A binder for this site on bacterial ribose 5-phosphate isomerase B faces a mixed chemical problem. A target helix exposes small and hydrophobic side chains among charged ones, next to a strand edge and loops that offer backbone hydrogen bonds. Covering the greasy parts displaces water from the polar groups beside them, which then need new partners. The structures here are predicted, and every verdict on binding is computed from them rather than measured.

The target sequence is: MIGIASDHAGVDLKSFLIADLSRTGQPIRDFGPSGTESVDYPDFAQSLCRELQSGQVSRGILICGSGIGMSIAANRFRGVRAALVWNRETAALSRQHNNSNILVLPARFLDKPTALDIVNIWLSTDFEGGRHTRRVEKIELPG

The starting design, a 69-residue minibinder that meets the target with two helices, is: SSQEEEELEINAENLIRNMEYEIRKMIEVIENGFDEEKFMYYLEIFLKLLIAYIEVRRRIEEVRRRRRQ

Predicted starting complex, target first:
Amino acid sequence: MIGIASDHAGVDLKSFLIADLSRTGQPIRDFGPSGTESVDYPDFAQSLCRELQSGQVSRGILICGSGIGMSIAANRFRGVRAALVWNRETAALSRQHNNSNILVLPARFLDKPTALDIVNIWLSTDFEGGRHTRRVEKIELPG
Amino acid sequence: SSQEEEELEINAENLIRNMEYEIRKMIEVIENGFDEEKFMYYLEIFLKLLIAYIEVRRRIEEVRRRRRQ
């Protein structure tokens, strides 16, 4: 189960990704917005990140205009490794080297085919482990 | 399996909610001085969602048939 959420700037990209990912059989939980909800981007990030922490979703996708706000908000959560990604190379590296569990997309700077390509690579790329494991473990602060 | 059917139903619900949003956007375009280009933009997204919904409903029926056998 993969979570997905956006702010209002990312809703159209979120809709496009949901359509394509649903056709491939990827189980998706949409945390919004999808209606008349009047909430701010930190609220959507919190909802998805808490479900990631609880294990209800295994990874997630956050979308906003620049991606910066979503990245900042998500990385406040313990155990969350949110990666702001702009191309397929950084999508792959964020998995391979950093074990990213939240993908952040800057809707203002990505066309829809590029965003889908990034998502597909990010979903299909494994963490390499090895020397990267110890470095990733240091991200979490004591206490 | 019942988990497979449940996950497909969640995907179907997501698609319905997102289709409703895109319809709302299309209505807003009509009401605020019809801009054909903006209308077609939202219509295209809606049609992708609808095609996906039809496919997911077909998969749900397929899973249900297997469980009845």
């Amino acid at each position: 189960m993969i979570g997905i959420a956006s702010d209002h700037a990312g809703v159209d990209l979120k809709s496009f990704l949901i359509a394509d990912l649903s056709r491939t059989g990827q189980p998706i939980r949409d945390f919004g917005p999808s209606g008349t909800e009047s909430v701010d981007y930190p609220d959507f990030a919190q909802s998805l990140c808490r479900e990631l922490q609880s294990g209800q979703v295994s990874r997630g996708i956050l979308i906003c205009g620049s991606g910066i706000g979503m990245s900042i908000a998500a990385n406040r959560f313990r155990g969350v490794r949110a990666a702001l990604v702009w191309n397929r190379e950084t999508a792959a590296l964020s998995r391979q080297h950093n074990n990213s569990n939240i993908l952040v997309l800057p809707a203002r700077f990505l066309d829809k085919p590029t965003a889908l390509d990034i998502v597909n690579i990010w979903l299909s790329t494994d963490f390499e482990g090895g020397r990267h494991t110890r470095r990733v473990e240091k991200i979490e602060l004591p206490g | 399996s019942s988990q497979e059917e449940e996950e497909l139903e969640i995907n179907a619900e997501n698609l319905i909610r997102n289709m409703e949003y895109e319809i709302r956007k299309m209505i807003e375009v009509i009401e605020n001085g019809f801009d054909e280009e903006k209308f077609m933009y939202y219509l295209e997204i809606f049609l992708k969602l609808l095609i996906a919904y039809i496919e997911v409903r077909r998969r749900i029926e397929e899973v249900r048939r297997r469980r009845r056998q």

Mutations always name binder residues. Each candidate is built on, and compared with, the best design so far, called the baseline.

Might the K48R and R58E candidate be expected to bind more poorly than the starting design? No, it is predicted to bind better, and it becomes the baseline. On the second helix, K48 rests against the target's F16. Arginine keeps that contact and adds a salt bridge to the target's D20, a natural job for its long, flat-ended side chain. Position 58 has no lasting contact before or after. The bridge is a plausible contributor, but the two mutations share the credit.

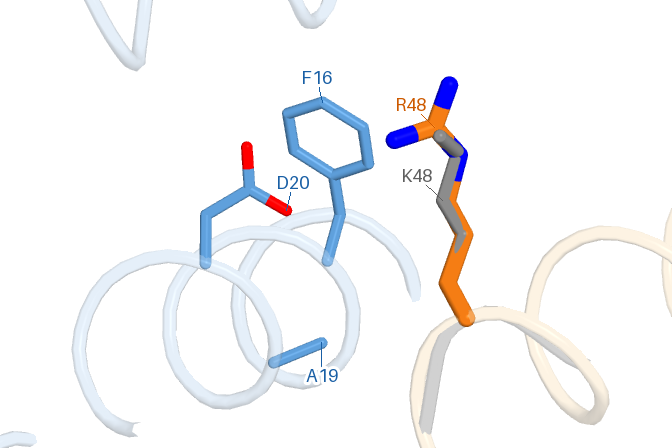
K48R beside target F16, A19 and D20, with the old side chain in gray, the new one in orange and target residues in blue. These views use one predicted model apiece and draw its polar contacts as dashes; only those that persist from model to model count as bonds in the text.

Where does a candidate with N11M and N18H land relative to the baseline? Below it in predicted binding, so it is set aside. On the first helix, N11 hydrogen-bonds to the backbone of target Q26 and I28, while methionine only leans on target S22. H18 keeps the asparagine's bonds to target S15 and D30, trades the bond to K14 for packing, and reaches I18. Leaving target backbone without its partner may be the larger cost.

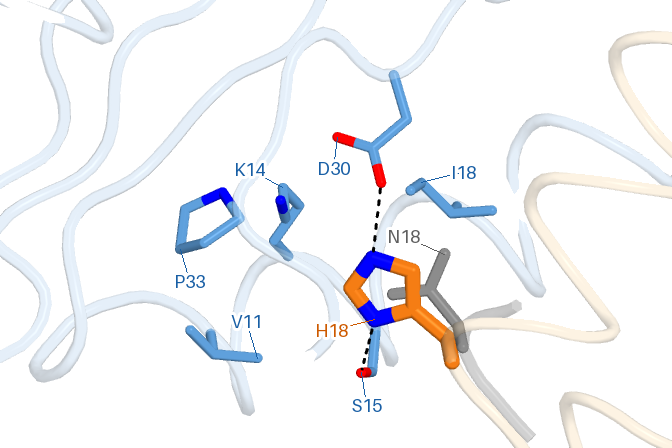
N18H among target K14, S15, I18 and D30.

Can R17N together with N18H out-bind the baseline? Yes, in the prediction it can, and both mutations are carried forward. Position 17 only grazes the target with either side chain. H18 preserves the hydrogen bonds to target K14, S15 and D30, and its ring adds packing against K14, I18 and S34. Histidine seems to suit a spot that is both polar and greasy, though it is not tested alone. Its success here points to N11M as the previous candidate's problem.

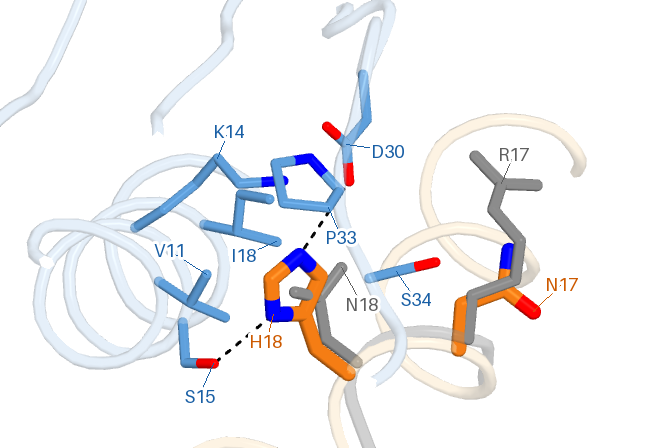
N18H and R17N near target K14, S15, I18, D30 and S34.

What is the expected effect of E22Q on binding? A likely improvement, and this becomes the baseline. E22, on the first helix, hydrogen-bonds to target S15 but puts a negative charge near target D12. Glutamine is similar in shape, neutral and able to donate hydrogen bonds, and it engages both residues. The binder's Y41 also gains a bond to D12, although H18 loses its bond to target K14. Turning repulsion into a hydrogen bond probably explains the gain.

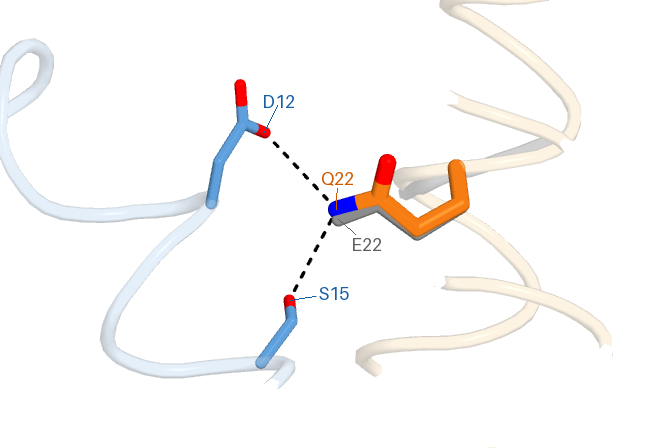
E22Q beside target D12 and S15.

Do L15F and R24M give the target a stronger partner? No, a far weaker one is predicted. L15 nestles against target I18 and S22, and phenylalanine extends that contact to A19. Methionine gives up R24's faint contact with target G35 and T36. Meanwhile the binder's Q22 and Y41 lose their bonds to target D12, and Y41 its bond to K112. The larger ring may shift the binder, but R24M could also contribute.

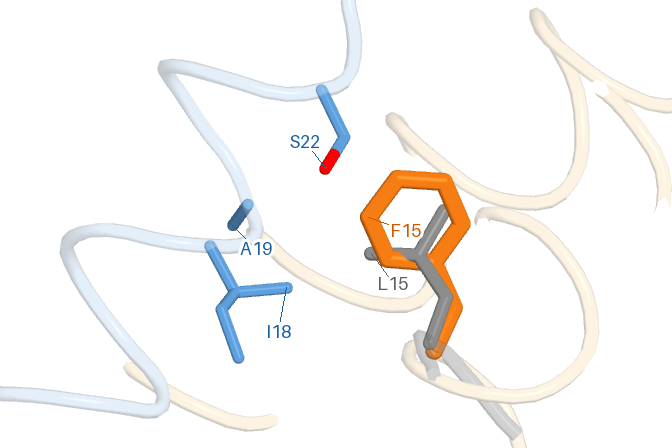
L15F against target I18, A19 and S22.

Do Y41K and I45R make the binder stick better? No, modelled binding gets worse. Y41 covers and hydrogen-bonds to target D12 and K112, whereas lysine makes no lasting contact. I45 lies against target D12, S15 and K112. Arginine forms a salt bridge with D12 but brings positive charge close to K112, and the binder's Q22 loses its hydrogen bonds. The new bridge apparently cannot pay for the disrupted network.

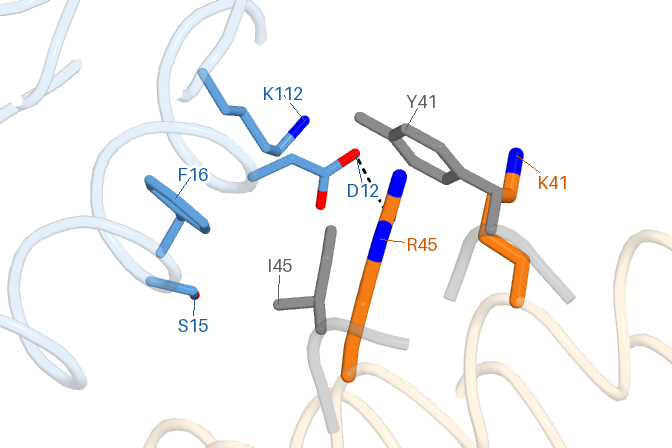
I45R and Y41K near target D12, S15, F16 and K112.

Might R48N with R59L be expected to bind more poorly? Yes, poorer binding is expected. The short asparagine loses the bridge to target D20 and only brushes F16 and A19. Farther along the second helix, R59 lies against target R23 and hydrogen-bonds to its backbone, while leucine hardly reaches it. Either loss could account for the drop.

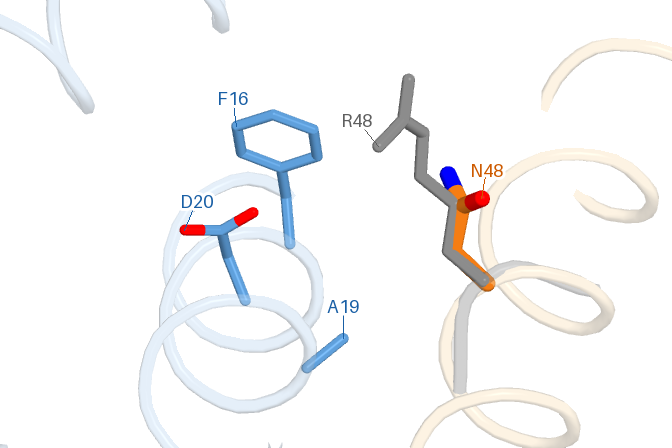
R48N near target F16, A19 and D20.

Where does Y21E land? Below the baseline in predicted binding. The tyrosine on the first helix covers target V11 and G35, while glutamate leaves V11 and sits against S34 and G35. The binder's K25 gains a salt bridge to target D12, but Q22, Y41 and I45 all lose contacts with that aspartate. The ring probably provides hydrophobic cover and helps to seat its neighbours.

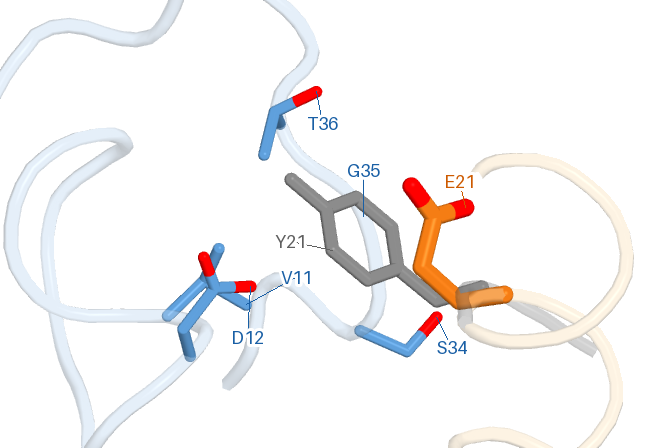
Y21E near target V11, D12, S34 and G35.

Can I10V with Y42K out-bind the baseline? No, the prediction is a tie, and the baseline stays. Position 10 skims target I28 either way. Y42 scarcely meets target D12, whereas lysine forms a salt bridge with it, and the binder's E44 pairs with target K112. However, Y41 loses its hydrogen bonds to those same residues, so the gains and losses may cancel.

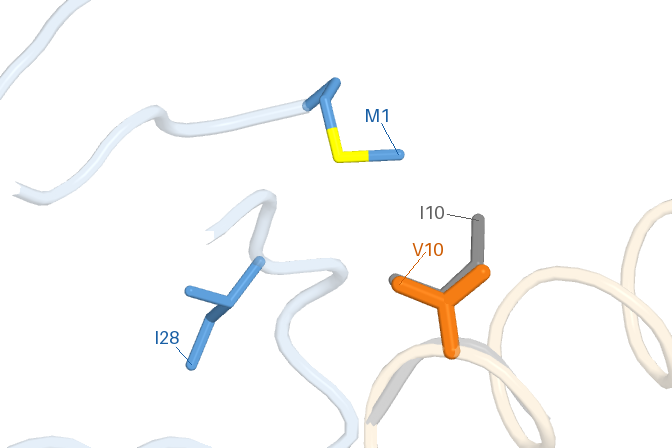
I10V near target M1 and I28.

What is the expected outcome of N14Q with Y41F? Binding is likely impaired. N14 hydrogen-bonds to the backbone of target I28. The longer glutamine also bonds to the backbone of D30 and lies against R29, but the binder's N11 loses its own backbone bonds. Phenylalanine lacks the hydroxyl of Y41 and retains only packing against target D12. Either mutation may be responsible, since polar contacts suffer at both places.

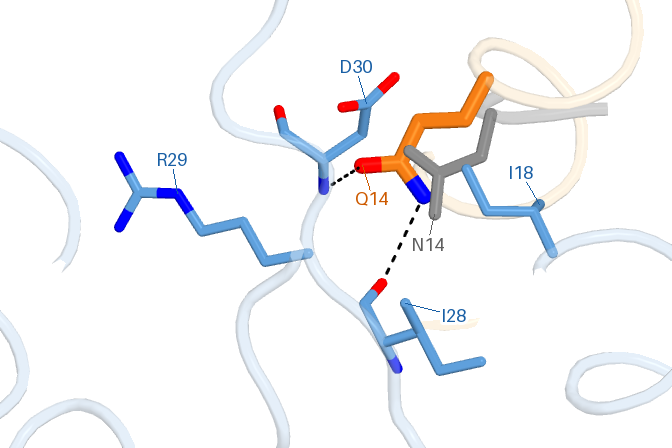
N14Q beside target I28, R29 and D30.

Do I45R and R48Y give the target a stronger partner? No, the computed binding is weaker. R45 again bridges to target D12, here also bonding to its backbone, and again sits near the like-charged K112. The binder's Q22 loses its bonds to D12 and S15. Tyrosine covers target F16 and A19 but gives up the bridge to D20. The recurring disturbance of Q22 casts suspicion on I45R.

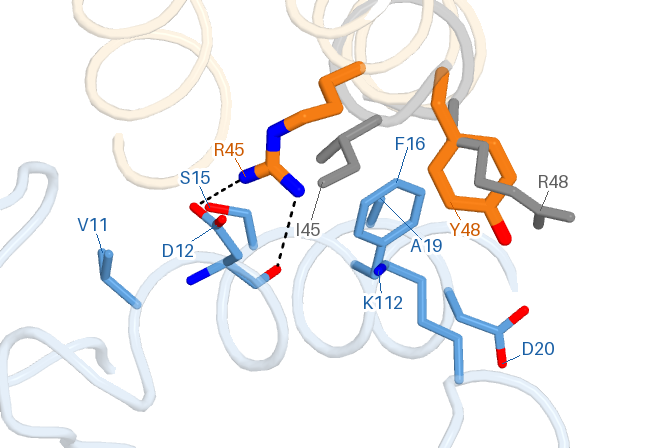
I45R and R48Y near target D12, F16, A19, D20 and K112.

Do N11Q and H18N make the binder stick better? No, predicted binding is much worse. Glutamine keeps the backbone bond to target I28 and adds a bond to S22, but loses the one to Q26. Asparagine at 18 remains well hydrogen-bonded, yet lacks the ring's packing against target K14, I18 and S34. The binder's Q22 also lets go of target D12. Hydrogen bonds alone seem not to replace a close fit, though the blame cannot be divided.

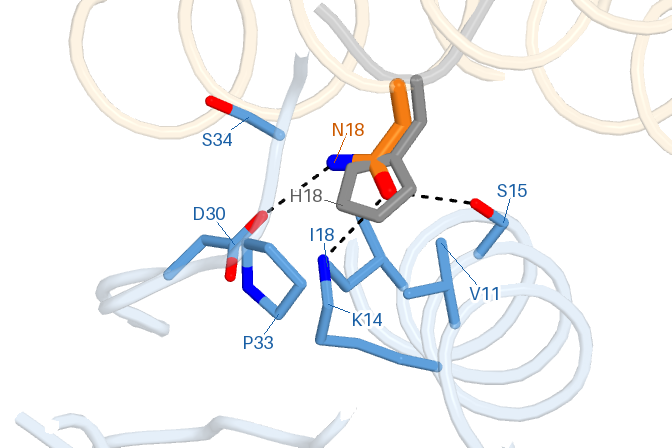
H18N among target K14, S15, I18, D30 and S34.

Might R24Q with I45R be expected to bind more poorly? Yes, much more poorly. Glutamine loses R24's light touch on target G35 and T36. This time R45 rests on target F16, abandoning the isoleucine's contacts with D12, S15 and K112, and the binder's Q22 loses D12. Arginine seems a poor fit at 45. Both candidates that replace R24 also fall steeply, so it may matter more than its sparse contacts suggest.

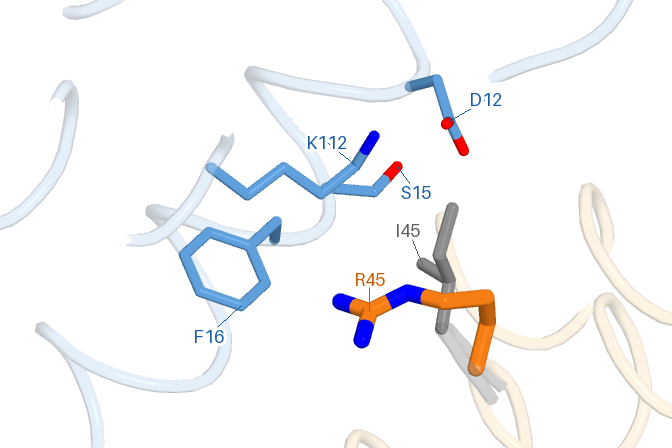
I45R near target D12, S15, F16 and K112.

Where does L47I land? On par in predicted binding, so the baseline is unchanged. Neither side chain at this second-helix position makes lasting contact with the target, and exchanging similar hydrophobic residues there would be expected to matter little.

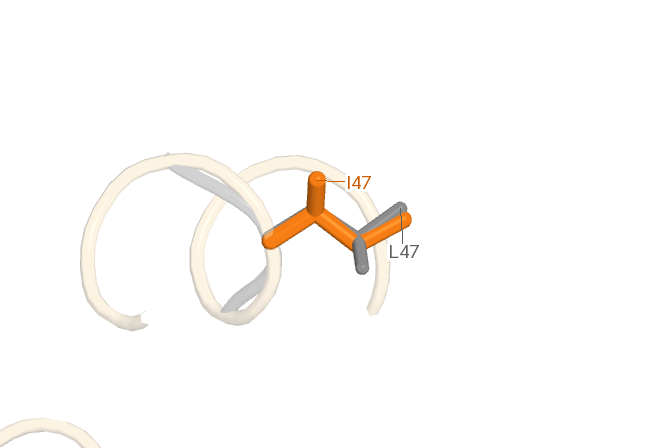
L47I, with no target residue close enough to be drawn.

Can L15V out-bind the baseline? No, it is predicted to fall short. Leucine sits snugly against target I18 and S22, while the shorter valine only just reaches them. With no other contact changing, lost packing is the likely cause, perhaps compounded by valine's weaker preference for helices.

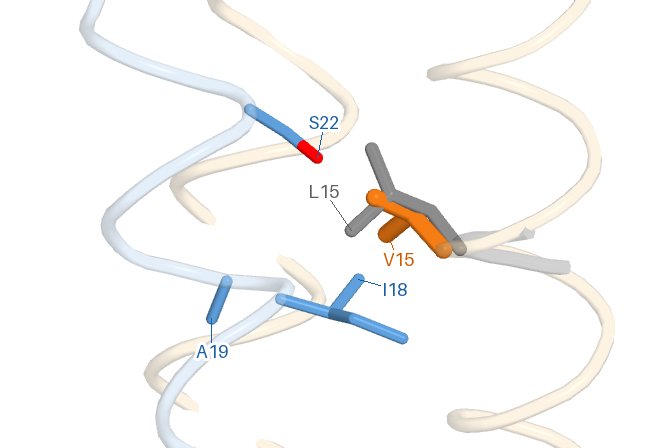
L15V near target I18, A19 and S22.

What is the expected effect of A52P? Binding is likely impaired. Like alanine, proline fits against target A19 and R23, but it lacks the backbone NH that a helix relies on. The binder's R48 loses its bridge to target D20, and E55 and Y41 lose packing against target R23 and K112 respectively. That pattern suggests a distorted second helix.

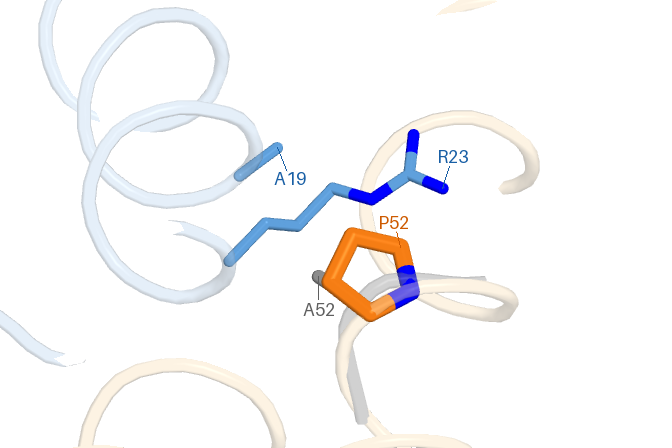
A52P against target A19 and R23.

Do R48E and E62R give the target a stronger partner? No, an equivalent one is predicted, and neither is kept. Glutamate gives up target F16 and D20, merely grazing A19 and R23, and the binder's Y41 loses hold of target K112. Position 62 stays out of contact. The contacts do not explain the tie. It suggests that the D20 bridge is dispensable, and that R59L may have caused the earlier drop with R48N.

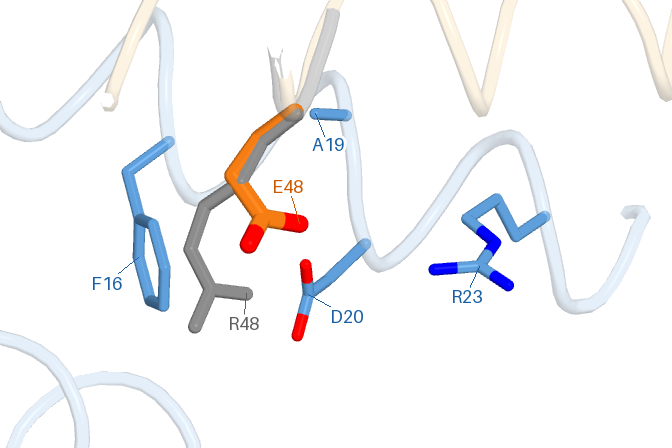
R48E near target F16, A19, D20 and R23.

Do E7I and H18F make the binder stick better? No, modelled binding is far worse. Isoleucine adds target Q26 to the glutamate's contact with P27. Phenylalanine covers much the same surface as histidine but cannot hydrogen-bond to target S15 or D30, and the binder's Q22 and I45 lose contact with target D12. Covering an aspartate with a nonpolar ring is a likely cost, although E7I is not ruled out.

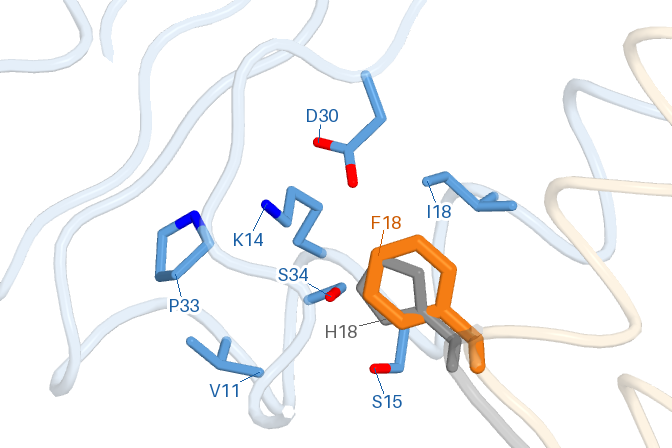
H18F among target K14, S15, I18, D30 and S34.

Might L15N with Y42R be expected to bind more poorly? Yes, weaker binding is expected. Asparagine swaps leucine's packing against target I18 and S22 for a hydrogen bond to S22. R42 bridges to target D12, which the tyrosine hardly reaches, while the binder's Y41 loses its bond to D12 and I45 its packing there. Since Y42K is tolerated in another pairing, the missing leucine is the likelier cause.

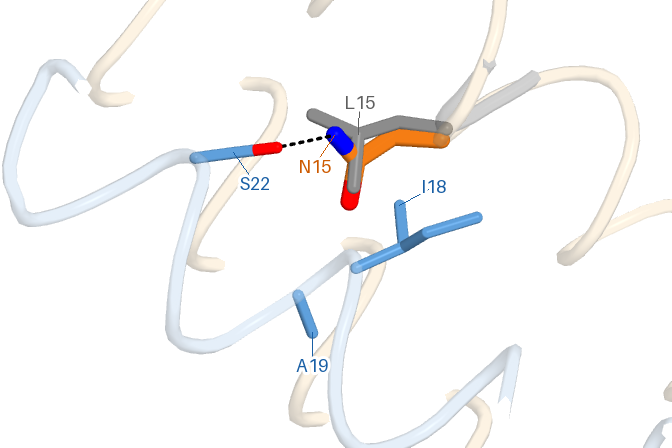
L15N near target I18, A19 and S22.

The best design overall carries R17N, N18H, E22Q, K48R and R58E. It is predicted to bind far better than the start, with a confidently modelled interface.

Its sequence is: SSQEEEELEINAENLINHMEYQIRKMIEVIENGFDEEKFMYYLEIFLRLLIAYIEVRERIEEVRRRRRQ

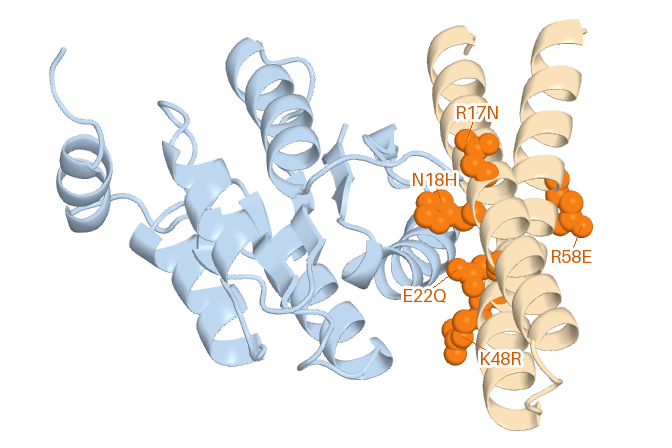
The final complex, with the target in pale blue, the binder in pale orange and side chains that differ from the start as orange spheres.

So what does this target want from a binder? On the first helix, the predictions favor short amides at 11 and 14 for the target's backbone around Q26 and I28, and a leucine-sized hydrophobe at 15 for its I18 and S22. They favor a polar ring at 18 that both packs and bonds to target S15 and D30, an aromatic at 21 over target V11, and a neutral hydrogen-bond donor at 22 for target D12. The clearest evidence, from single mutations, supports L15, Y21 and Q22.

On the second helix, they favor Y41 and I45 against target D12 and K112, a small, helix-friendly residue at 52, and probably R59 for the backbone of target R23. The binder's L49, E55 and V56 complete this face but are untested, while position 48 seems more forgiving. The predictions argue against an acid at 22, arginine at 45, proline at 52, and a change of size or polarity at 15. Added salt bridges to target D12 bring no predicted gain in these candidates, and each comes at the expense of hydrogen bonds already there.